Client: The target is the DNA polymerase beta subunit from bacteria: MGTYKEVAIEMTTLSTNTISTASPLDIQRIVEICRHYGVAMVGLFGSQARGTANAQSDIDLLVRFAAPTSLLKAIALEQELETALGRHVDLLTEAALNPYLRANIISDLRVLYEAI

The starting binder is an antibody Fv: VH: EVQLQESGPSLVKPSQTLSLTCSVTGDSITSNFWSWIRKFPGNKLEYMGYISDGGSTYYHPSLKSRISITRDTSKNQYYLQLNSVTTEDTATYYCARISLSYWGQGTSVTVSS VL: DIVLTQSPATLSVTPGDSVSLSCRASQSVSKLLHWYQQKSHESPRLLIKYAKRLHSGIPSRFSGSGSGTDFTLSINSVETEDFGMYFCQQSLQNPLTFGGGTKLEIK

Modelled complex:
């Protein structure tokens, strides 16, 4: 077993590349890029998580870095995600000790990857 | 929708401390990075620094001895303090969120005796 | 610090003209170069991020190109609402820096 797990948050379990109303979202690629940047958790929210996205919708991502990070690293991650996906990405960050933010977006957050 | 609004004095005397507030609605300041930027007369923009989602800060090296960025998460506000101001600190001050895609309206500050 | 040099300082055009604004970096910033518009009495508005990615809600007459040290913002068929200041900004390294700006004004 790897040191990582995918955690499903209540609402809808996201299956690989089968978002019902929009172009397939490359979840594996998102996770690979985020892991390269030292992300401990990445989740999808907004229209992509709700299943109401279309091909022009932004991709809303919440990330938590494993260690404190700089603004430069956050910007670079967003840029690499946009380049790889060919879509606009809105990247939100949370601190490792901010469980309140996760609780406040539980209604549509789909965790794609979370390190143990 | 995320909105940012600066508030504070429009006139500050030399050697005093400039204190500004950014009030944020539509997002929590405990997520993302929250910046201060200023525009001098003559349209020169300077990035001053930020406070992170976890509360850590970065300051422009030329300001590091005089600047402080803090926050009050219960009010969803973050703050700029700039000590020992001179007339060269006269500028319009902006607050902004990560990637500089959301900016406040700006507040004009004159440093004059 | 990475210095961004914008040229020309002022560009006078008639509505309908197509124009290009230059931003040159003192060292490579890869694609981490962004463009802003600021009209009189308004806050800066993000136009282009990552050299060429058009920001949501920005008209398609705006486009960006370049990588490394030389970048261009192009406006096809300038409209009257396009007059104002244009700034480039790099996010490769701290401190984040802005160019000195190009003023786009009516001829």
């Amino acid at each position: 077993m790897g040191t990582y797990k995918e955690v499903a948050i209540e609402m809808t379990t996201l299956s690989t590349n089968t978002i019902s109303t929009a172009s397939p979202l490359d979840i594996q690629r998102i996770v690979e890029i985020c892991r390269h940047y030292g992300v401990a958790m990445v989740g999808l929210f907004g229209s992509q998580a709700r299943g109401t996205a279309n091909a022009q919708s932004d991709i809303d991502l919440l990330v938590r870095f494993a260690a404190p990070t700089s603004l430069l690293k956050a910007i670079a991650l967003e840029q690499e995600l946009e380049t790889a996906l060919g879509r606009h990405v809105d990247l939100l960050t949370e601190a490792a000790l901010n469980p309140y933010l996760r609780a406040n977006i539980i209604s549509d957050l789909r965790v794609l990857y979370e390190a143990i | 929708e995320v909105q940012l609004q600066e508030s504070g004095p429009s006139l500050v005397k030399p050697s005093q401390t400039l204190s500004l507030t950014c009030s944020v609605t539509g997002d929590s300041i405990t997520s993302n990075f929250w910046s201060w930027i200023r525009k001098f007369p003559g349209n020169k923009l300077e990035y001053m620094g930020y406070i992170s989602d976890g509360g850590s800060t970065y300051y422009h090296p030329s300001l590091k001895s005089r600047i402080s960025i803090t926050r009050d998460t219960s009010k969803n506000q973050y703050y700029l303090q700039l000590n020992s101001v001179t007339t060269e600190d006269t500028a319009t001050y902006y607050c902004a969120r990560i990637s500089l895609s959301y900016w406040g309206q700006g507040t004009s500050v004159t440093v004059s005796s | 610090d990475i210095v961004l040099t914008q040229s020309p300082a002022t560009l006078s055009v008639t509505p309908g003209d197509s124009v290009s604004l230059s931003c040159r970096a003192s060292q490579s910033v890869s694609k981490l170069l962004h463009w802003y518009q600021q009209k009189s009495h308004e806050s800066p508005r993000l136009l282009i991020k990552y050299a060429k990615r058009l920001h949501s809600g920005i008209p398609s007459r705006f486009s960006g190109s370049g990588s490394g040290t030389d970048f261009t913002l192009s406006i096809n068929s300038v409209e009257t609402e396009d007059f104002g200041m244009y700034f480039c900004q790099q996010s490769l390294q701290n401190p984040l820096t802005f160019g000195g700006g190009t003023k786009l004004e009516i001829k």

Where does it sit?

Consultant: The heavy chain (HC) meets the target's T69 to L71 and the stretch from D90 to A95. The light chain (LC) lies along the helical face bearing L72, I75, E78, Q79 and E82, and reaches H88. Numbering is sequential along each chain. All structures and binding effects here are computed, not measured, and may be mistaken.

Client: What does I to N at position 98 of the HC do?

Consultant: The predicted effect is positive. In CDR-H3, isoleucine packs against target L71, whereas asparagine hydrogen bonds to the backbone of target L91. That bond seems to outweigh the lost packing and the loss of other contacts, including HC R97's salt bridge to target D90. This design becomes the current lead.

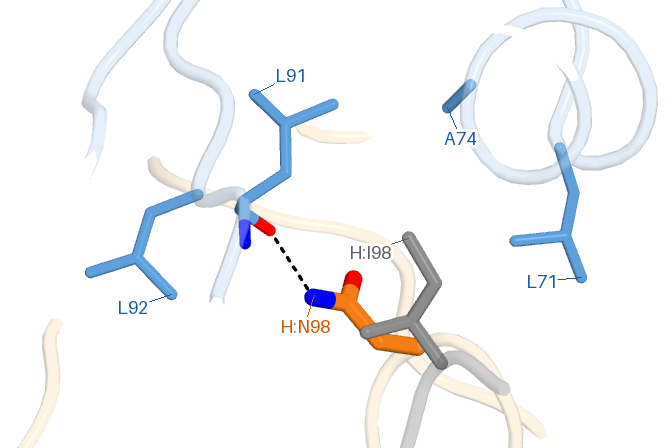
HC I to N at position 98 near target L71 and L91, with the old side chain gray, the new one orange and target residues blue. In every panel, a dashed line is a polar contact in that particular model; the description keeps to bonds found in a majority of the models.

Client: What about Y to V at HC position 50, with R to H at LC position 53?

Consultant: By the model, this design is far less likely to bind, and no reliable pose emerges. In the current lead, HC Y50 packs on target L71 and hydrogen bonds to its backbone, while LC R53 forms a salt bridge with target E82. Valine lacks the reach and hydroxyl, and histidine is mostly uncharged, so either could be responsible.

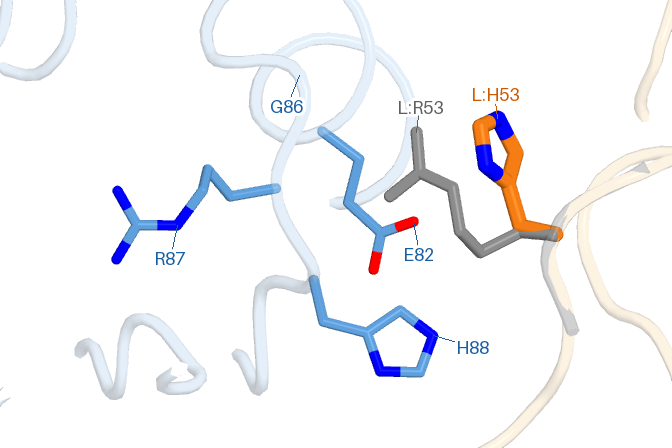
LC R to H at position 53, overlaid on the earlier pose beside target E82 and H88.

Client: And G to D at HC position 54?

Consultant: The predicted effect is neutral, so the current lead stays. This CDR-H2 glycine only grazes target A95, and aspartate just brushes P68 as well. The position seems too peripheral for the added charge to matter.

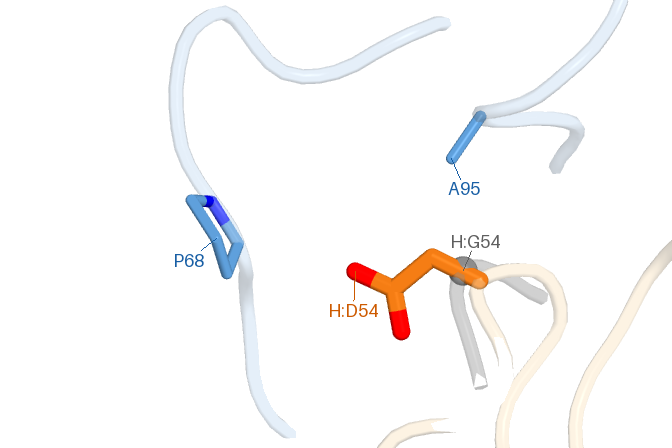
HC G to D at position 54, with target P68 and A95.

Client: Suppose the HC takes N to Y at position 32 and F to W at position 33.

Consultant: The predicted effect is strongly negative, with no dependable pose. In CDR-H1, N32 packs on target L92 and hydrogen bonds with T93 through both backbone and side chain. HC F33 rests against target T69, S70, L71 and A74. Larger rings may crowd this close fit, though the pair cannot show which matters more.

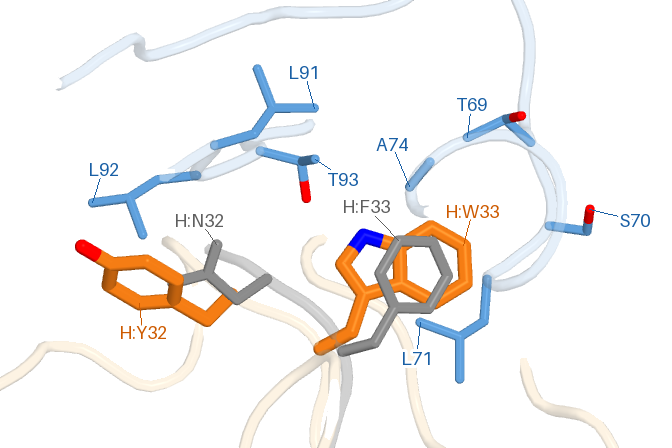
HC N to Y at position 32 and F to W at position 33, placed on the earlier pose near target L71, L92 and T93.

Client: How do Q to I at position 93 and L to N at position 96 fare in the LC?

Consultant: Binding becomes much less likely in the model, which settles on no pose. Both CDR-L3 residues only skim target L72, with LC L96 also near L71. A polar asparagine may suit those leucines poorly, but such faint contacts do not explain so large a drop.

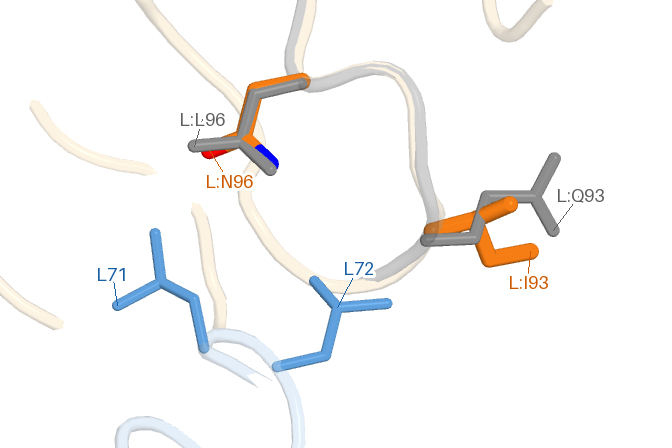
LC Q to I at position 93 and L to N at position 96, overlaid on the earlier pose by target L71 and L72.

Client: What happens with S to E at LC position 91 alone?

Consultant: It has a large negative predicted effect and leaves the pose uncertain. The small serine sits against target I75. Glutamate probably forces both bulk and charge against that hydrophobic side chain.

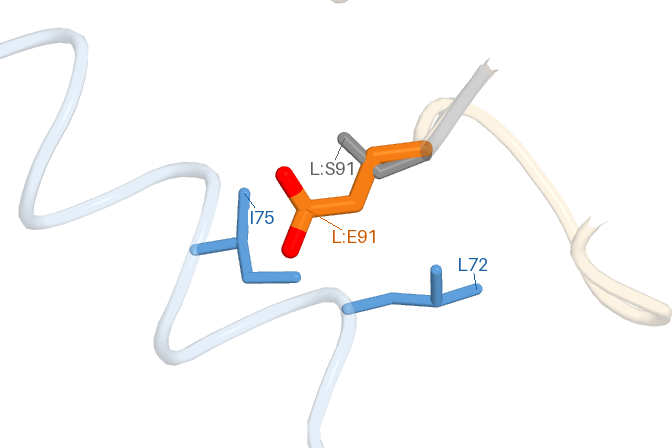
LC S to E at position 91, set on the earlier pose next to target L72 and I75.

Client: And N to L at HC position 98?

Consultant: This design is less likely to bind, by the model. Leucine packs on target L71, as the original isoleucine does, and gives up the hydrogen bond to the L91 backbone. Both comparisons suggest that a polar partner for that backbone is worth more than extra hydrophobic contact.

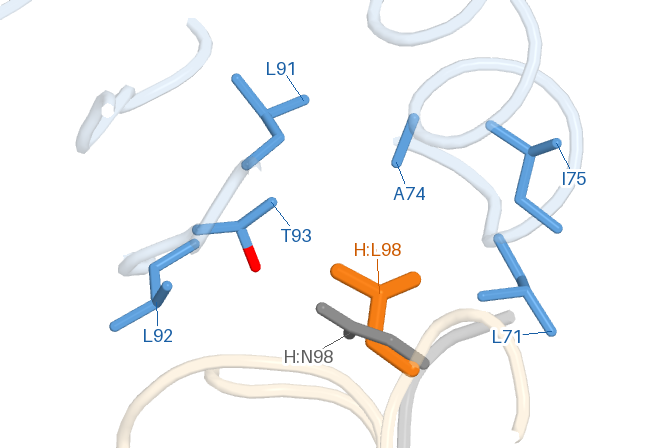
HC N to L at position 98, with target L71 and L91.

Client: What does F to G at HC position 33 give?

Consultant: A sharply negative predicted effect, without a credible pose. Glycine removes the ring that covers target T69, S70, L71 and A74, and may also loosen the loop. Since this substitution comes alone, it points to F33 as a main support.

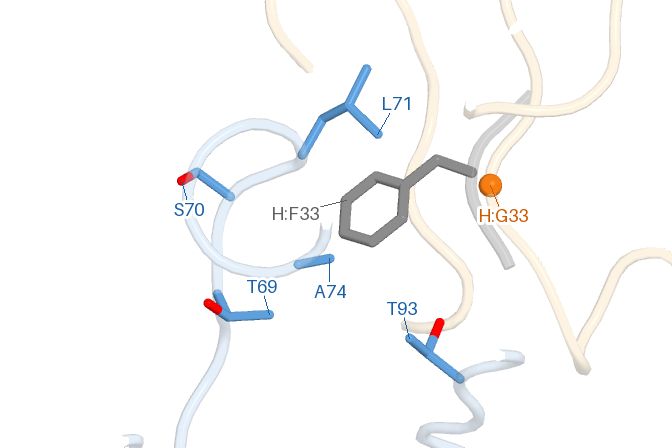
HC F to G at position 33, laid on the earlier pose against target T69, S70, L71 and A74.

Client: Consider S to Y at HC position 28, with K to N at position 31 and R to Q at position 53 in the LC.

Consultant: The model rates it far less likely to bind. The tyrosine extends serine's contact with target L101 to Y100 and I105, and LC position 31 stays marginal. Glutamine at LC 53 loses the salt bridge to target E82, although LC K49 picks one up. Losing the arginine is a plausible cause, but it is not isolated.

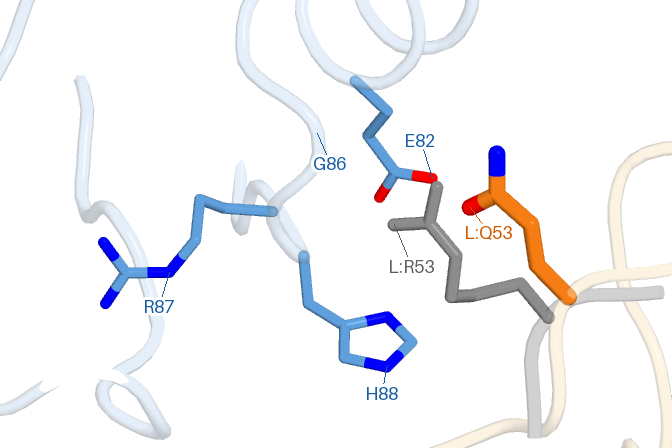
LC R to Q at position 53, with target E82 and H88.

Client: What about S to I at position 31 and N to E at position 32 in the HC, plus L to I at LC position 92?

Consultant: The predicted effect is heavily negative, and no pose is trustworthy. HC S31 and N32 both hydrogen bond to target T93 in the current lead. Isoleucine has no hydroxyl, and glutamate is longer than asparagine and charged. LC L92 hardly meets target L72, so I suspect the HC pair.

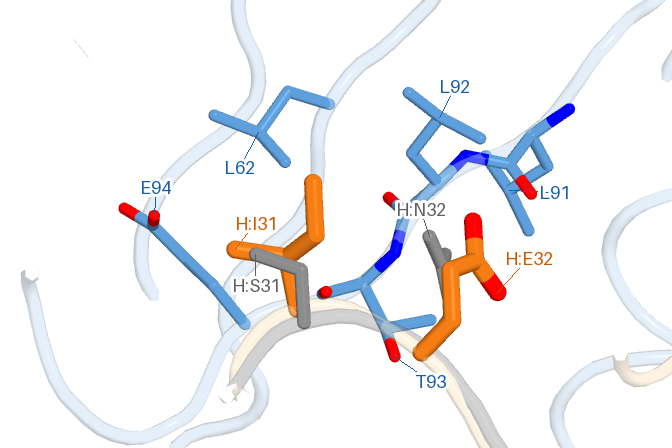
HC S to I at position 31 and N to E at position 32, superimposed on the earlier pose near target L92, T93 and E94.

Client: And G to D at position 54 and N to I at position 98 in the HC, with L to I at LC position 96?

Consultant: Together they make binding much less likely, by the model. The aspartate stays peripheral, and LC I96 packs on target L72. HC I98 trades the bond to the target's L91 backbone for packing on L71, undoing the earlier gain. That probably contributes, though it may not explain the whole drop.

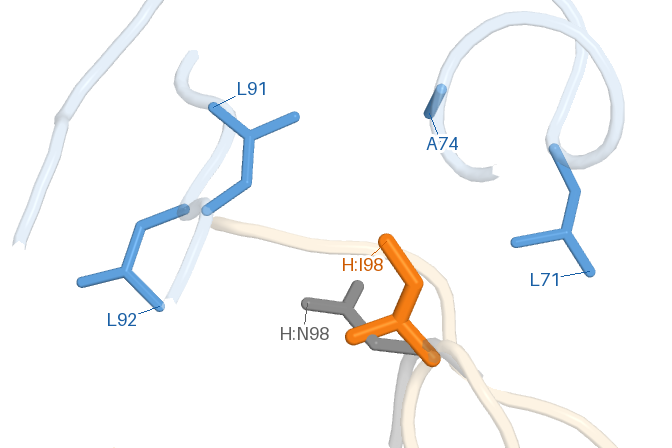
HC N to I at position 98, with target L71 and L91.

Client: How about S to D at HC position 101, with K to M at position 31 and N to L at position 94 in the LC?

Consultant: The predicted effect is very negative, and the antibody docks differently. LC position 31 moves from the edge of target Q79 and T83 onto F45, D90 and L92, while LC position 94 leaves target L72 for target N98. HC position 101 has no stable contact either way. The new hydrophobic side chains may encourage this other arrangement.

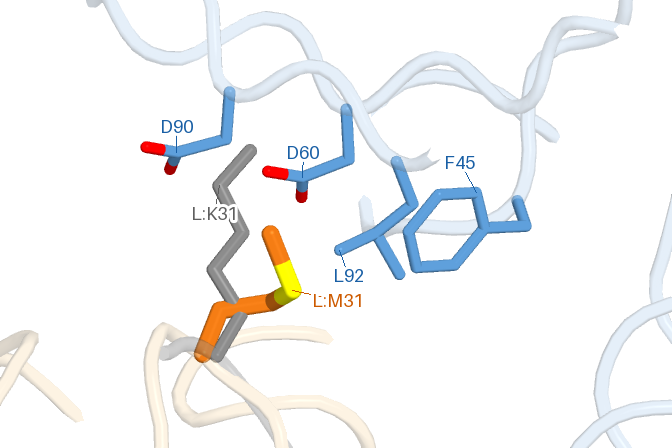
LC K to M at position 31, with the old binder laid onto the new pose near target F45, D90 and L92.

Client: What does N to D at HC position 32 do by itself?

Consultant: By the model, it is far less likely to bind, with no convincing pose. Aspartate is about the size of asparagine, but its side chain is charged and cannot donate a hydrogen bond. This suggests that the target's T93 backbone needs a neutral donor, which would also fit the glutamate result.

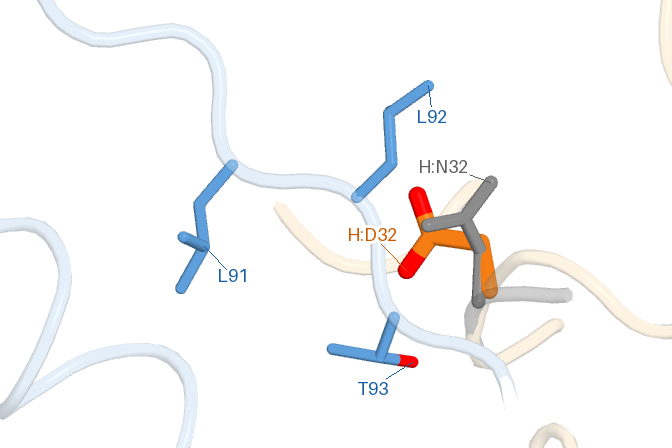
HC N to D at position 32, overlaid on the earlier pose beside target L92 and T93.

Client: Take Y to H at HC position 50, with K to E at position 49 and L to K at position 54 in the LC.

Consultant: That combination has a strongly negative predicted effect, and its pose is unresolved. Histidine may fall short of the tyrosine's bond to the target's L71 backbone. LC K49, a framework residue, pairs with target E78, which glutamate would likely repel. LC L54 only brushes target H88. The individual costs cannot be separated.

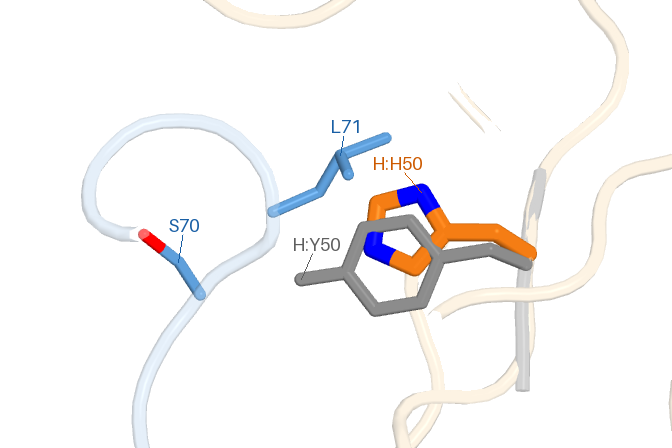
HC Y to H at position 50, placed on the earlier pose by target S70 and L71.

Client: What about S to R at HC position 31, with L to I at LC position 96?

Consultant: This design is more likely to bind, by the model. Arginine gives up serine's hydrogen bond to the target's T93 backbone, but forms a salt bridge with E94 and packs on I105. LC I96 turns a glancing contact with target L72 into firmer packing. Either may help, and both carry forward in the current lead.

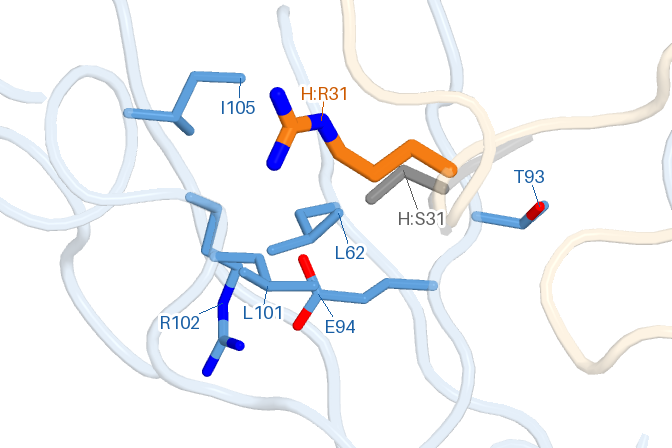
HC S to R at position 31, with target T93, E94 and I105.

Client: And S to R at position 91 with I to A at position 96, both in the LC?

Consultant: The predicted effect is steeply negative, leaving no clear pose. Arginine brings a long, charged side chain to where serine meets target I75, echoing the glutamate design. Alanine is probably too short to keep isoleucine's packing on target L72, so both are suspect.

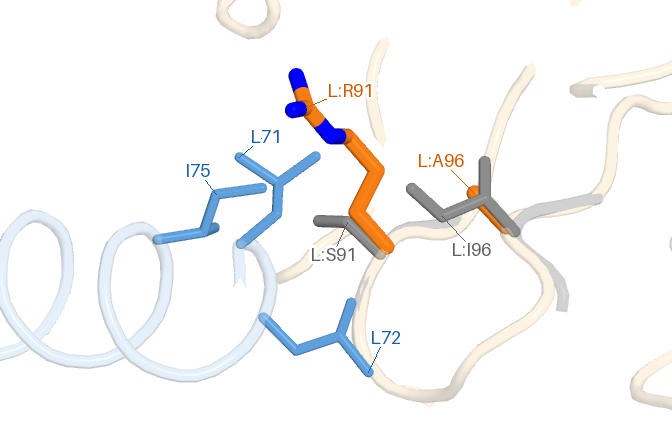
LC S to R at position 91 and I to A at position 96, set on the earlier pose near target L72 and I75.

Client: How does R to E at HC position 31 fare, with K to Q at LC position 31?

Consultant: The model makes it much less likely to bind. The salt bridge with target E94 gives way to two negative charges close together, while the LC position still only grazes target Q79. Repulsion is the likeliest cause. HC N98's bond to the target's L91 backbone, absent in the current lead, returns without compensating.

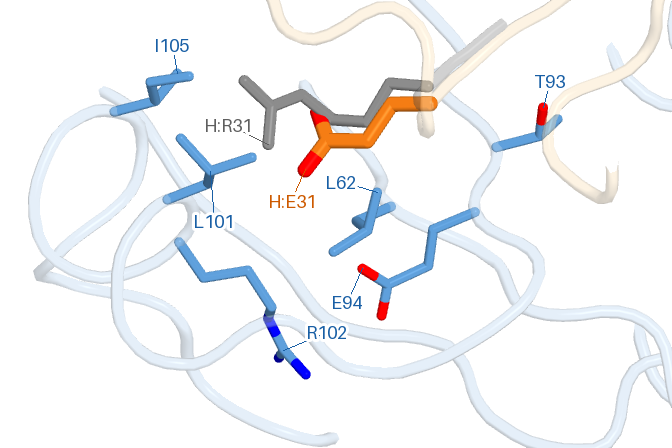
HC R to E at position 31, with target E94 and I105.

Client: What about the LC taking Y to F at position 50, S to A at position 91 and L to R at position 92?

Consultant: Here the predicted effect is positive, and this design becomes the current lead. In CDR-L2, phenylalanine keeps the packing on target I75, E78, Q79 and E82 while losing tyrosine's hydrogen bonds. LC A91 stays against target I75, which HC S99 now also packs on, and LC R92 scarcely touches target L72. A less polar cover for I75 may help, but no substitution can be credited alone.

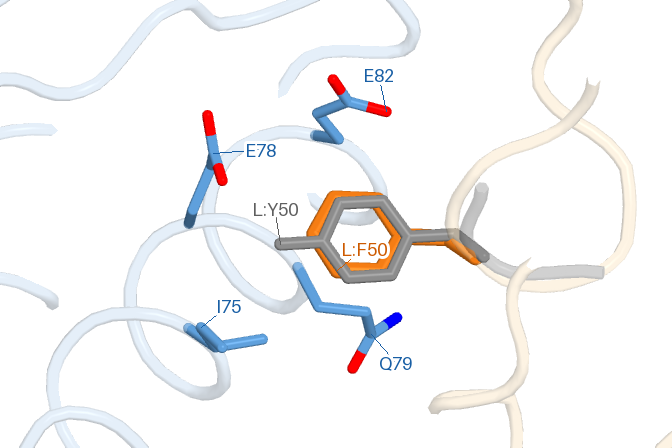
LC Y to F at position 50, with target I75, E78, Q79 and E82.

Client: Which design is best overall?

Consultant: That one, which the model finds far more likely to bind than the start, with a confident interface. It carries R31 and N98 in the HC, and F50, A91, R92 and I96 in the LC: VH: EVQLQESGPSLVKPSQTLSLTCSVTGDSITRNFWSWIRKFPGNKLEYMGYISDGGSTYYHPSLKSRISITRDTSKNQYYLQLNSVTTEDTATYYCARNSLSYWGQGTSVTVSS VL: DIVLTQSPATLSVTPGDSVSLSCRASQSVSKLLHWYQQKSHESPRLLIKFAKRLHSGIPSRFSGSGSGTDFTLSINSVETEDFGMYFCQQARQNPITFGGGTKLEIK

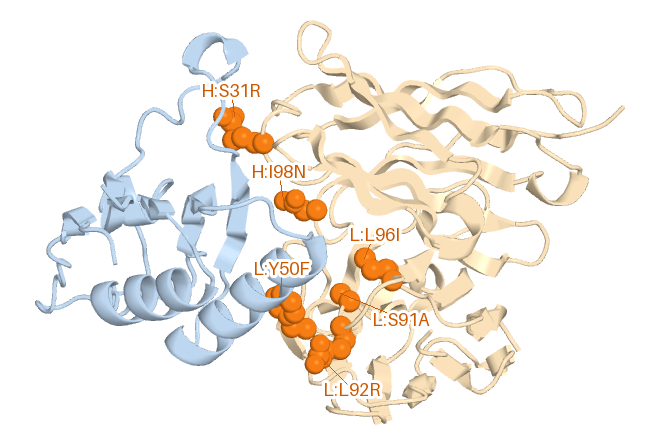
The whole final complex, with the target pale blue, the binder pale orange and side chains that differ from the start as orange spheres.

Client: So what does this target want from a binder?

Consultant: In the HC, the predictions favor neutral N32 hydrogen bonding to target T93, D53 bonding along T93 to A95, and aromatic F33 and Y50 around L71. They prefer asparagine to isoleucine or leucine at HC 98, and the best design has arginine at HC 31 beside target E94. Still, neither N98's backbone bond nor R31's salt bridge persists in the final pose, so those explanations stay tentative.

In the LC, they favor an aromatic ring at 50 against the helix, a small uncharged residue at 91 against target I75, and a hydrophobic one at 96 against L72. Positive K49 and R53 complement target E78 and E82.

They argue most directly against aspartate at HC 32, glycine at HC 33 and glutamate at LC 91. The combined designs also caution against bulkier residues at HC 32 and 33, and against acids facing the target's E78 or E94.